# Mutating an antibody Fv against a Hyphomicrobiales transporter

The target was a transporter from Hyphomicrobiales, and the sequence used may be just one domain of it. The site centred on a stretch of strand and its flanking loops, where acidic side chains lay near aromatic and aliphatic ones.

Target sequence: MSRYTVQITNGTTTDDEGTIGYDRPLRTFFLQAFPDPETDECALWLGAFLEEYPTLESIIEAARTQGYEVRGLTKEMMLAMLKEAGPPHPPSLGERLGIVR

Starting antibody Fv: VH: EVQLQESGPSLVKPSQTLSLTCSVTGDSVTNYRRSWIRKFPGNKLEYMGYIYYGGHTYYHPSLKSRISITRDTSKNQYYLQLNSVTTEDTATYYCARLPVLYWGQGTSVTVSS VL: DIVLTQSPATLSVTPGDSVSLSCRASQSVSKSLHWYQQKSHESPRLLIKYASQRVSGIPSRFSGSGSGTDFTLSINSVETEDFGMYFCQQSFTRLITFGGGTKLEIK

The predicted pose of the binder on its target:
Amino acid sequence: MSRYTVQITNGTTTDDEGTIGYDRPLRTFFLQAFPDPETDECALWLGAFLEEYPTLESIIEAARTQGYEVRGLTKEMMLAMLKEAGPPHPPSLGERLGIVR
Amino acid sequence: EVQLQESGPSLVKPSQTLSLTCSVTGDSVTNYRRSWIRKFPGNKLEYMGYIYYGGHTYYHPSLKSRISITRDTSKNQYYLQLNSVTTEDTATYYCARLPVLYWGQGTSVTVSS
Amino acid sequence: DIVLTQSPATLSVTPGDSVSLSCRASQSVSKSLHWYQQKSHESPRLLIKYASQRVSGIPSRFSGSGSGTDFTLSINSVETEDFGMYFCQQSFTRLITFGGGTKLEIK
Repeated sequence: MSRYTVQITNGTTTDDEGTIGYDRPLRTFFLQAFPDPETDECALWLGAFLEEYPTLESIIEAARTQGYEVRGLTKEMMLAMLKEAGPPHPPSLGERLGIVR
Repeated sequence: EVQLQESGPSLVKPSQTLSLTCSVTGDSVTNYRRSWIRKFPGNKLEYMGYIYYGGHTYYHPSLKSRISITRDTSKNQYYLQLNSVTTEDTATYYCARLPVLYWGQGTSVTVSS
Repeated sequence: DIVLTQSPATLSVTPGDSVSLSCRASQSVSKSLHWYQQKSHESPRLLIKYASQRVSGIPSRFSGSGSGTDFTLSINSVETEDFGMYFCQQSFTRLITFGGGTKLEIK
């Protein structure tokens, strides 16, 4: 399971020990930040469920939609996560039929 | 210390709308997926849905046509509305947070004519 | 829907006995399986998260094991305060589902 430390910030609250990675059992990229010191549950947790974010771009966009920027994500980290994730899921049946039209 | 407290009517007539409030103390209502769960007579549990960042919601497919989960960040509360109730909606209703459940106190609701 | 089947439905034991409660999933949930205790007229209490992680404040006599489809909650040397309902919950998919529960009661 790949896990990389990144900075996660919304401009007013910052976690310098945020985590981004790929979860192979869930087949999703994940992002975690702002852990509760008593429970260790993160207040921000994207990719908690099966197949939520199949691409790195999708989880970065989801973070931005919620007002968060991911900083310190290097090319080495991205390539390692993409290698672990493997090829994207195949297009849905509707997408294949749309190609044919 | 984080607390979740349900409030609302204990008796609702069939065909009416059940409205419940969850008051969150010690944490922002915008943190975590804020959920509703109910326990039927006979101890069967049903996950009803959640509200998360940006107001995005997820609803149990069987309830999707009649459920609404909303929040008011200024009051630090979130809400359940369940339309067109029947006696089969009689249950104890809990607010909770995901993905591992930390439960509120629960409130008993009876649907009866 | 991922169906969680708990067995047995009821366990009647004497304080001091050691017990195992089973939760079986209809398809793999990896380690996204959690255990709760609920006593009469109380809210559920989280015991074990992610199959085997005991929550802070839960006595060491409680332990969890398993992955995929077969999960076990073990209680070594049951104490009188342990009687009540136990149920499992999966968070592998966003459609959260629960087991039917196991009642632990005094023999």

Residues are numbered sequentially along each chain, not by an antibody convention. Nothing was measured in a lab: the structures were predicted, and each effect was judged by the model's interface score.

At the start, the heavy-chain loops lay along the target from T39 to F49, with heavy-chain Y53 reaching target Q66 and Y68. Light-chain CDR-L3 met target P25, L26, F49 and L50. Each step was made on the parent sequence, meaning the best design up to that point, and compared with it.

1. Heavy-chain R33W and light-chain R94Y were made together. Heavy-chain R33, in CDR-H1, hydrogen-bonded to the backbone of target W45, and both it and light-chain R94, in CDR-L3, lay against target F49. The pair was far inferior by the score and was dropped. The model could no longer place the antibody reliably. Bulky rings may have crowded target F49, but the effects of the two mutations could not be separated.

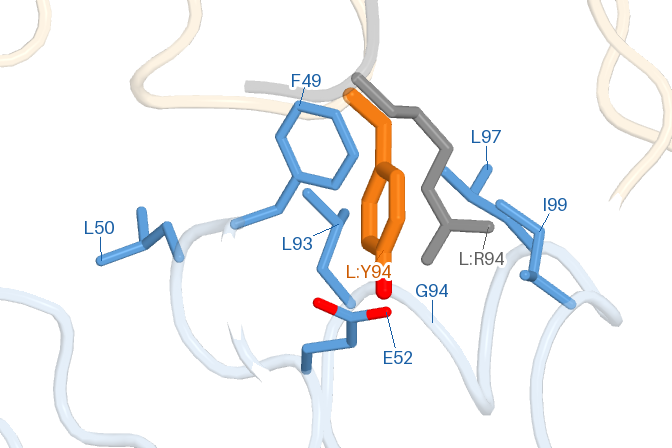
Light-chain R94Y near target F49, L50 and E52, with the old side chain gray, the new one orange and target residues blue. Only one of the repeated predictions is pictured each time, with dashes for its possible hydrogen bonds; only those that persist from model to model count as bonds in the text.

2. Heavy-chain R33Y changed only the arginine that bonded to the target W45 backbone and touched target F49. It was predicted to be harmless but no improvement, so the parent sequence stayed. Tyrosine reproduced both interactions, although heavy-chain P99 lost touch with target F49. A positive charge therefore seemed unnecessary at this position.

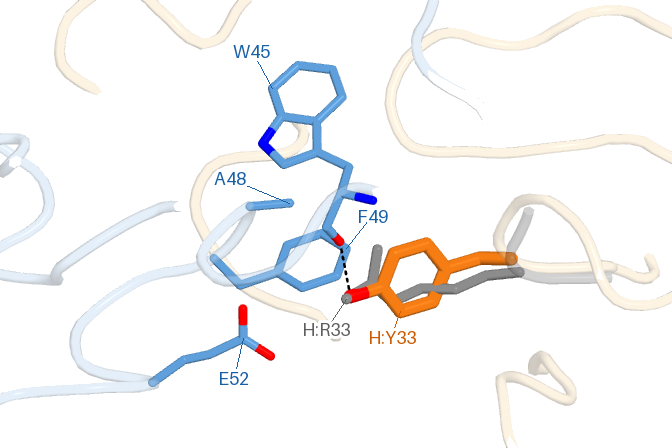
Heavy-chain R33Y beside target W45, A48, F49 and E52.

3. Heavy-chain Y52H replaced a CDR-H2 tyrosine that also hydrogen-bonded to the backbone of target W45. The modelled interaction got much weaker, and tyrosine was retained. No dependable arrangement of the complex emerged. Histidine can form hydrogen bonds, but it is shorter and may not have reached the backbone as the tyrosine hydroxyl could.

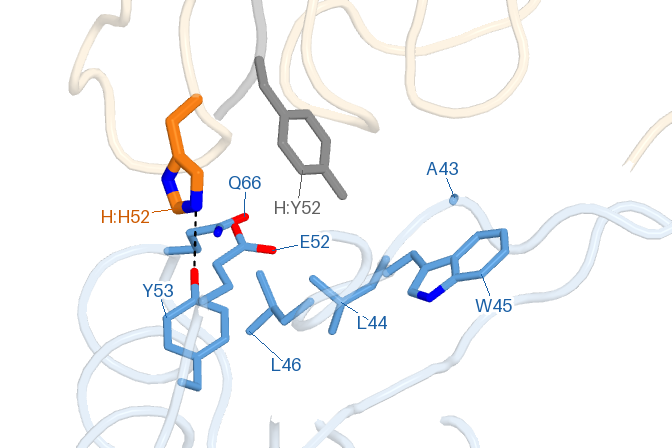
Heavy-chain Y52H with target A43, L44, W45 and L46.

4. Heavy-chain R97Q altered the base of CDR-H3, where arginine made only glancing contact with target D36, T39 and E41. This was predicted to be very harmful and was discarded. The variant's placement was uncertain. Opposite charges attract even without close contact, so neutral glutamine may have given up a useful pull toward these acidic residues.

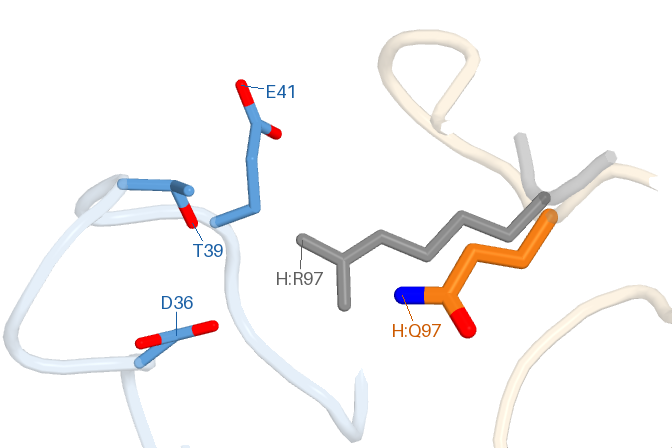
Heavy-chain R97Q overlaid on the parent structure, near target D36, T39 and E41.

5. Heavy-chain N31Y was combined with heavy-chain V100K. The CDR-H1 asparagine rested against target A43, while the CDR-H3 valine only grazed target E41. By the score, the combination was far inferior, and neither mutation was kept. The structure was too uncertain to show whether lysine had paired with the glutamate. Either mutation, or both, could have been responsible.

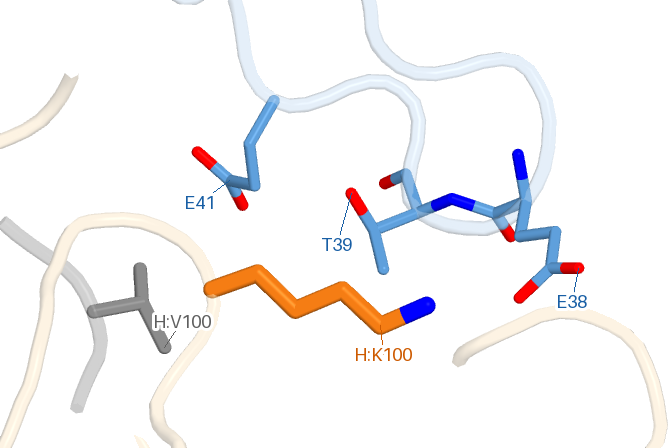
Heavy-chain V100K overlaid on the parent structure, near target E38, T39 and E41.

6. Light-chain K49Y changed a framework lysine that hydrogen-bonded to the backbone of target T39 and formed a salt bridge with target E41. The modelled interaction weakened sharply, so lysine stayed. No trustworthy contacts could be read from the variant. Tyrosine cannot form a salt bridge, and its rigid ring probably suited this acidic edge less well than a flexible, charged side chain.

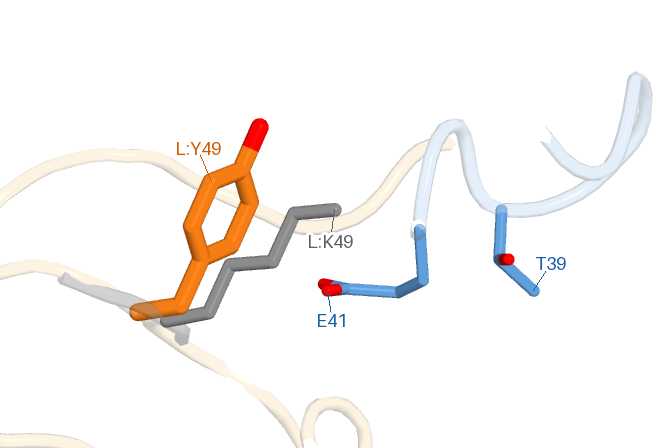
Light-chain K49Y superimposed on the parent structure, with target T39 and E41.

7. Heavy-chain Y32D replaced a CDR-H1 tyrosine lying along target E41, C42 and A43. That residue hydrogen-bonded to the E41 backbone and paired its own backbone with that of A43. The mutation was predicted to be severely harmful and was set aside. The model found no convincing fit. Aspartate would cover much less of the strand, and its charge was probably repelled by target D36 and E41.

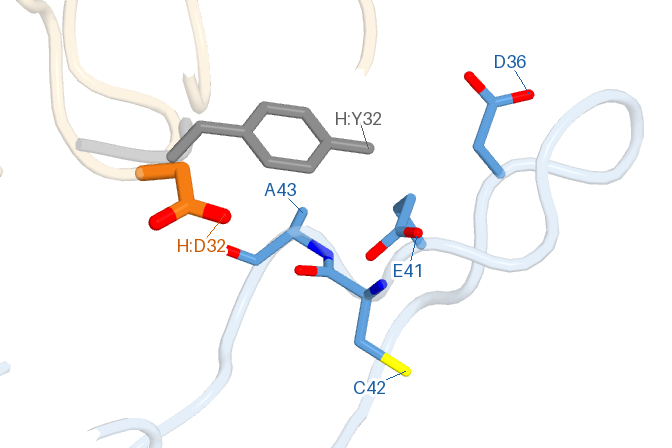
Heavy-chain Y32D overlaid on the parent structure, beside target D36, E41, C42 and A43.

8. Light-chain F92E changed a CDR-L3 residue that nestled against target P25, L26 and L50 and shared a backbone hydrogen bond with L50. The variant was far inferior by the score and went no further. Its position on the target was unresolved. A likely reason was the cost of drawing a charged group out of water and into a nonpolar patch.

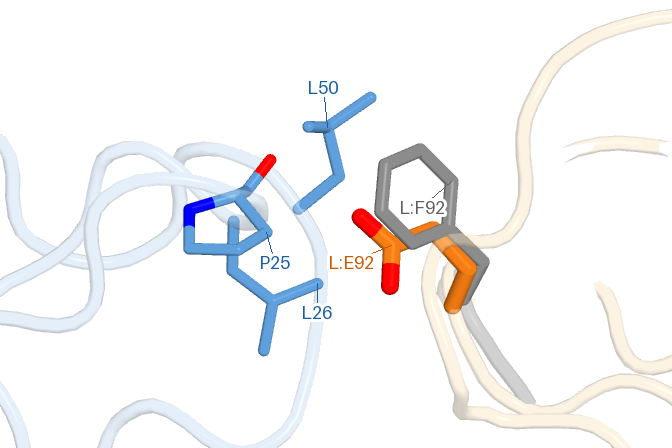
Light-chain F92E superimposed on the parent structure, with target P25, L26 and L50.

9. Heavy-chain R97N returned to the arginine at the fringe of target D36, T39 and E41. The modelled interaction became much weaker, leaving the parent sequence unchanged. As with glutamine, there was no reliable complex to inspect. The similar results for both neutral amides suggested that polarity alone could not replace arginine's charge or reach.

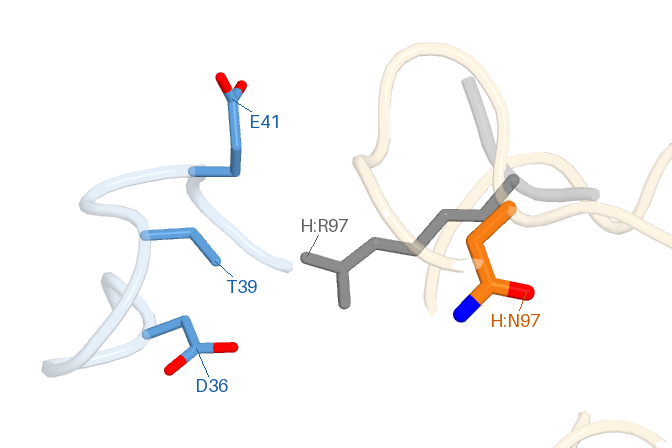
Heavy-chain R97N overlaid on the parent structure, near target D36, T39 and E41.

10. Heavy-chain L101A, in CDR-H3, was paired with light-chain S32Y, in CDR-L1. Neither original residue touched the target consistently. The result was superior by the score, and both mutations entered the parent sequence. The new tyrosine hydrogen-bonded to target D23 and leaned on target L26, while light-chain I96 gained contact with target F49. The alanine still made no steady contact. Tyrosine plausibly helped by spanning a gap that serine could not, but neither mutation was tested alone.

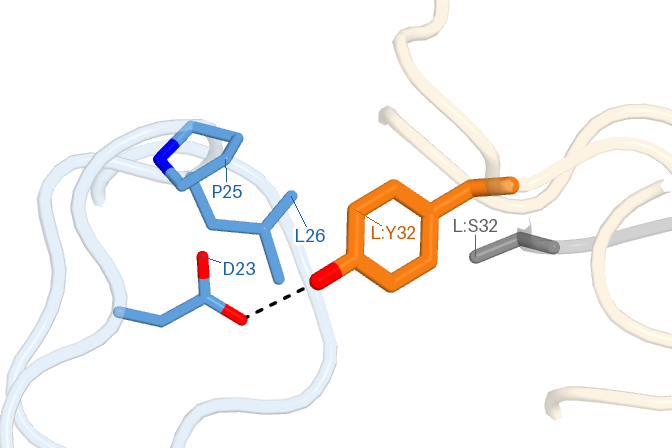
Light-chain S32Y beside target D23, P25 and L26.

11. Heavy-chain R33P replaced an arginine that now formed a salt bridge with target E52, besides its contacts with target W45 and F49. Proline was predicted to be very harmful and was rejected. The antibody could not be placed with any certainty. Proline has little reach, lacks a backbone NH and restricts backbone shape, so it may have disturbed CDR-H1 as well as removing contacts.

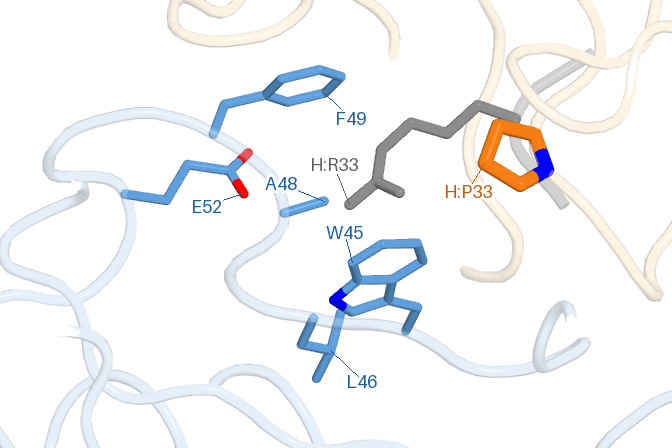
Heavy-chain R33P overlaid on the parent structure, near target W45, F49 and E52.

12. Light-chain F92L changed the phenylalanine that, in this parent sequence, touched target L26 and L50 and bonded to the L50 backbone. The modelled interaction got weaker, and phenylalanine stayed. Leucine preserved both interactions with L50 but no longer met L26. The smaller side chain apparently could not bridge the two target leucines.

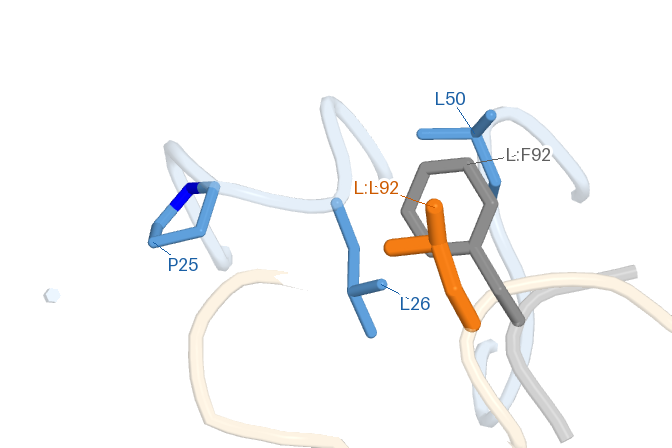
Light-chain F92L with target P25, L26 and L50.

13. Light-chain F92I put isoleucine in place of the same ring against target L26 and L50. It was inferior by the score and was not kept. Isoleucine retained L26 and the backbone hydrogen bond but lost the nonpolar contact with L50, and light-chain I96 parted from target F49. Each aliphatic replacement thus covered only part of the patch, suggesting that the ring's breadth mattered along with its hydrophobicity.

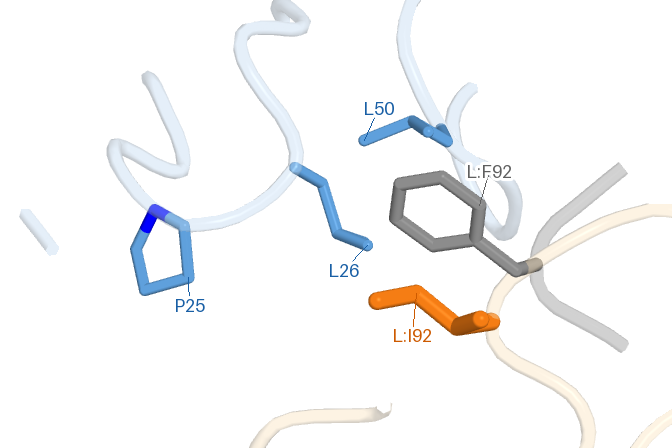
Light-chain F92I with target P25, L26 and L50.

14. Light-chain Y50H altered a CDR-L2 tyrosine that only brushed target W45. The modelled interaction was essentially unchanged, and so was the parent sequence. Histidine brushed W45 in the same way, while heavy-chain R33 lost its salt bridge with target E52. Neither the tyrosine nor that bridge appeared to contribute much.

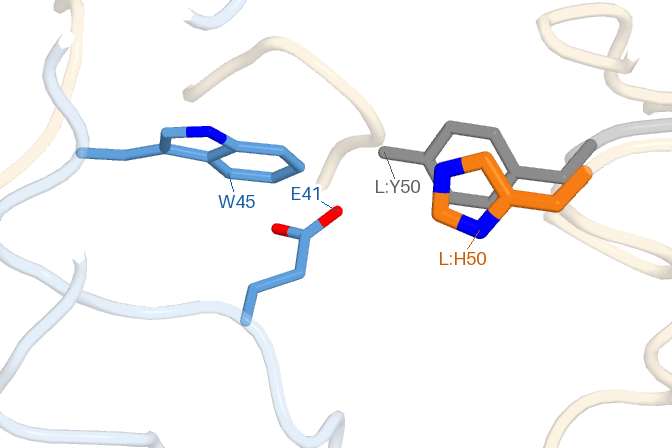
Light-chain Y50H near target E41 and W45.

15. Heavy-chain R33F removed the arginine that bonded to the target W45 backbone, touched target F49 and paired with target E52. The variant was about level by the score, so arginine remained. Phenylalanine lay against target A48 and F49 without either polar interaction, and heavy-chain Y32 lost its hydrogen bond to the target E41 backbone. Nonpolar contact may have offset these losses. Together with tyrosine and proline, this suggested that the position needed a sizeable side chain reaching F49 more than a charge.

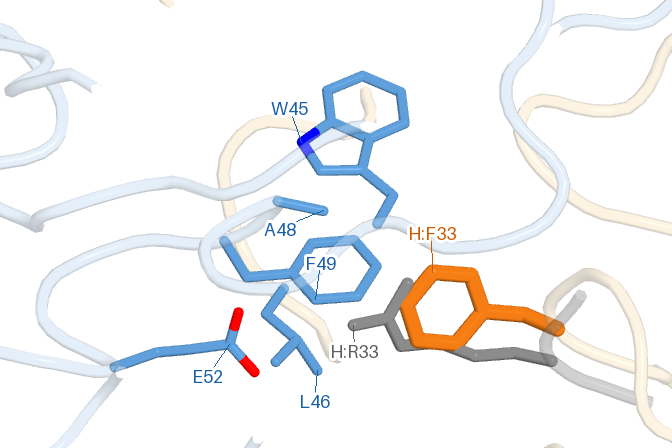
Heavy-chain R33F beside target W45, A48, F49 and E52.

16. Heavy-chain P99F changed a CDR-H3 proline that sat against target W45 and F49. The modelled interaction got stronger, and the mutation was carried forward. Phenylalanine kept those contacts and added target A48. Elsewhere, heavy-chain Y32 and light-chain K49 lost their hydrogen bonds to the backbones of target E41 and T39, respectively, and heavy-chain R33 lost its bridge to target E52. Fuller coverage of the aromatic patch probably outweighed these losses, though removing proline may also have relaxed the loop.

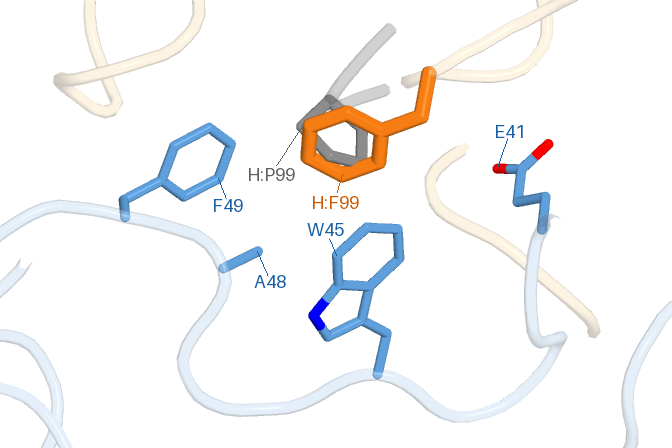
Heavy-chain P99F with target E41, W45, A48 and F49.

17. Heavy-chain V100F replaced the neighbouring valine, which had only marginal contact with target E41. It was predicted to be helpful and joined the parent sequence. The ring itself hardly met E41, but light-chain K49 regained its hydrogen bond to the target T39 backbone. The ring's own contacts did not explain the gain, which may have come from a change in how CDR-H3 was seated.

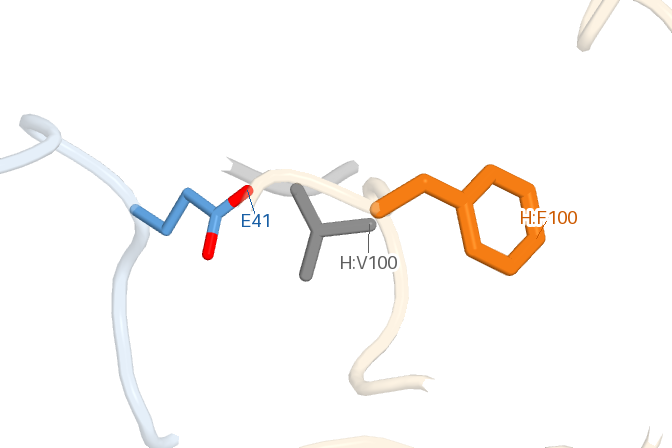
Heavy-chain V100F near target E41.

18. Heavy-chain L98G removed a CDR-H3 side chain that rested on target F49. The variant was far inferior by the score, and leucine was retained. The model settled on no credible complex. Glycine probably left a gap beside F49 and may have loosened the loop carrying heavy-chain F99.

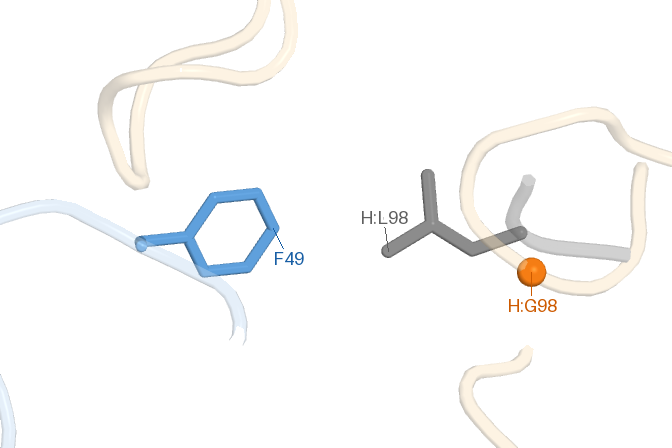
Heavy-chain L98G superimposed on the parent structure, beside target F49.

The best design was the parent sequence established in step 17, carrying heavy-chain P99F, V100F and L101A with light-chain S32Y. It was far superior to the starting design by the score, and its interface was predicted with confidence.

Final antibody Fv: VH: EVQLQESGPSLVKPSQTLSLTCSVTGDSVTNYRRSWIRKFPGNKLEYMGYIYYGGHTYYHPSLKSRISITRDTSKNQYYLQLNSVTTEDTATYYCARLFFAYWGQGTSVTVSS VL: DIVLTQSPATLSVTPGDSVSLSCRASQSVSKYLHWYQQKSHESPRLLIKYASQRVSGIPSRFSGSGSGTDFTLSINSVETEDFGMYFCQQSFTRLITFGGGTKLEIK

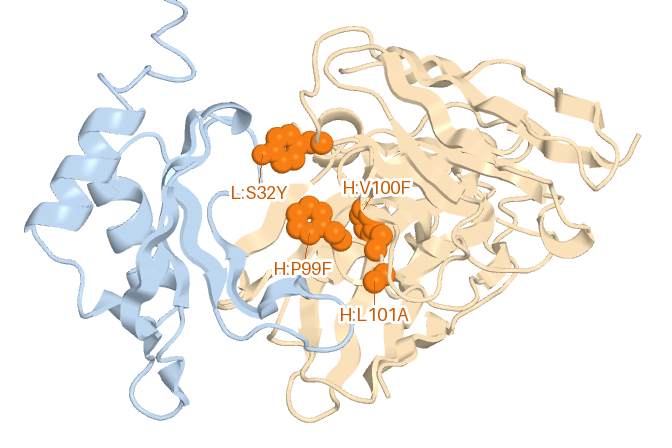
The whole final complex, with the target pale blue, the antibody pale orange and the side chains that differ from the start as orange spheres.

Against this target, the predictions favored broad nonpolar coverage of W45, A48 and F49. Heavy-chain F99 spanned that patch, while heavy-chain L98 and light-chain R94 and I96 gathered around F49. Heavy-chain position 33 accepted arginine, tyrosine or phenylalanine. Nearby, target L26 and L50 were best served by phenylalanine at light-chain 92. Tyrosine at light-chain 32 reached target D23 and L26, though its benefit was seen only alongside heavy-chain L101A. Phenylalanine was also preferred to valine at heavy-chain 100, despite little direct contact.

Along the target strand, the predictions favored tyrosines at heavy-chain 32 and 52, the first covering target E41 to A43 and the second bonding to the target W45 backbone. At the acidic edge they favored long, positive side chains. In the final model, heavy-chain R97 formed salt bridges with target D36 and E41, and light-chain K49 held the target T39 backbone. The predictions argued against neutralizing either of these, placing acids at heavy-chain 32 or light-chain 92, shrinking heavy-chain 52 or light-chain 92, and introducing proline at heavy-chain 33 or glycine at heavy-chain 98.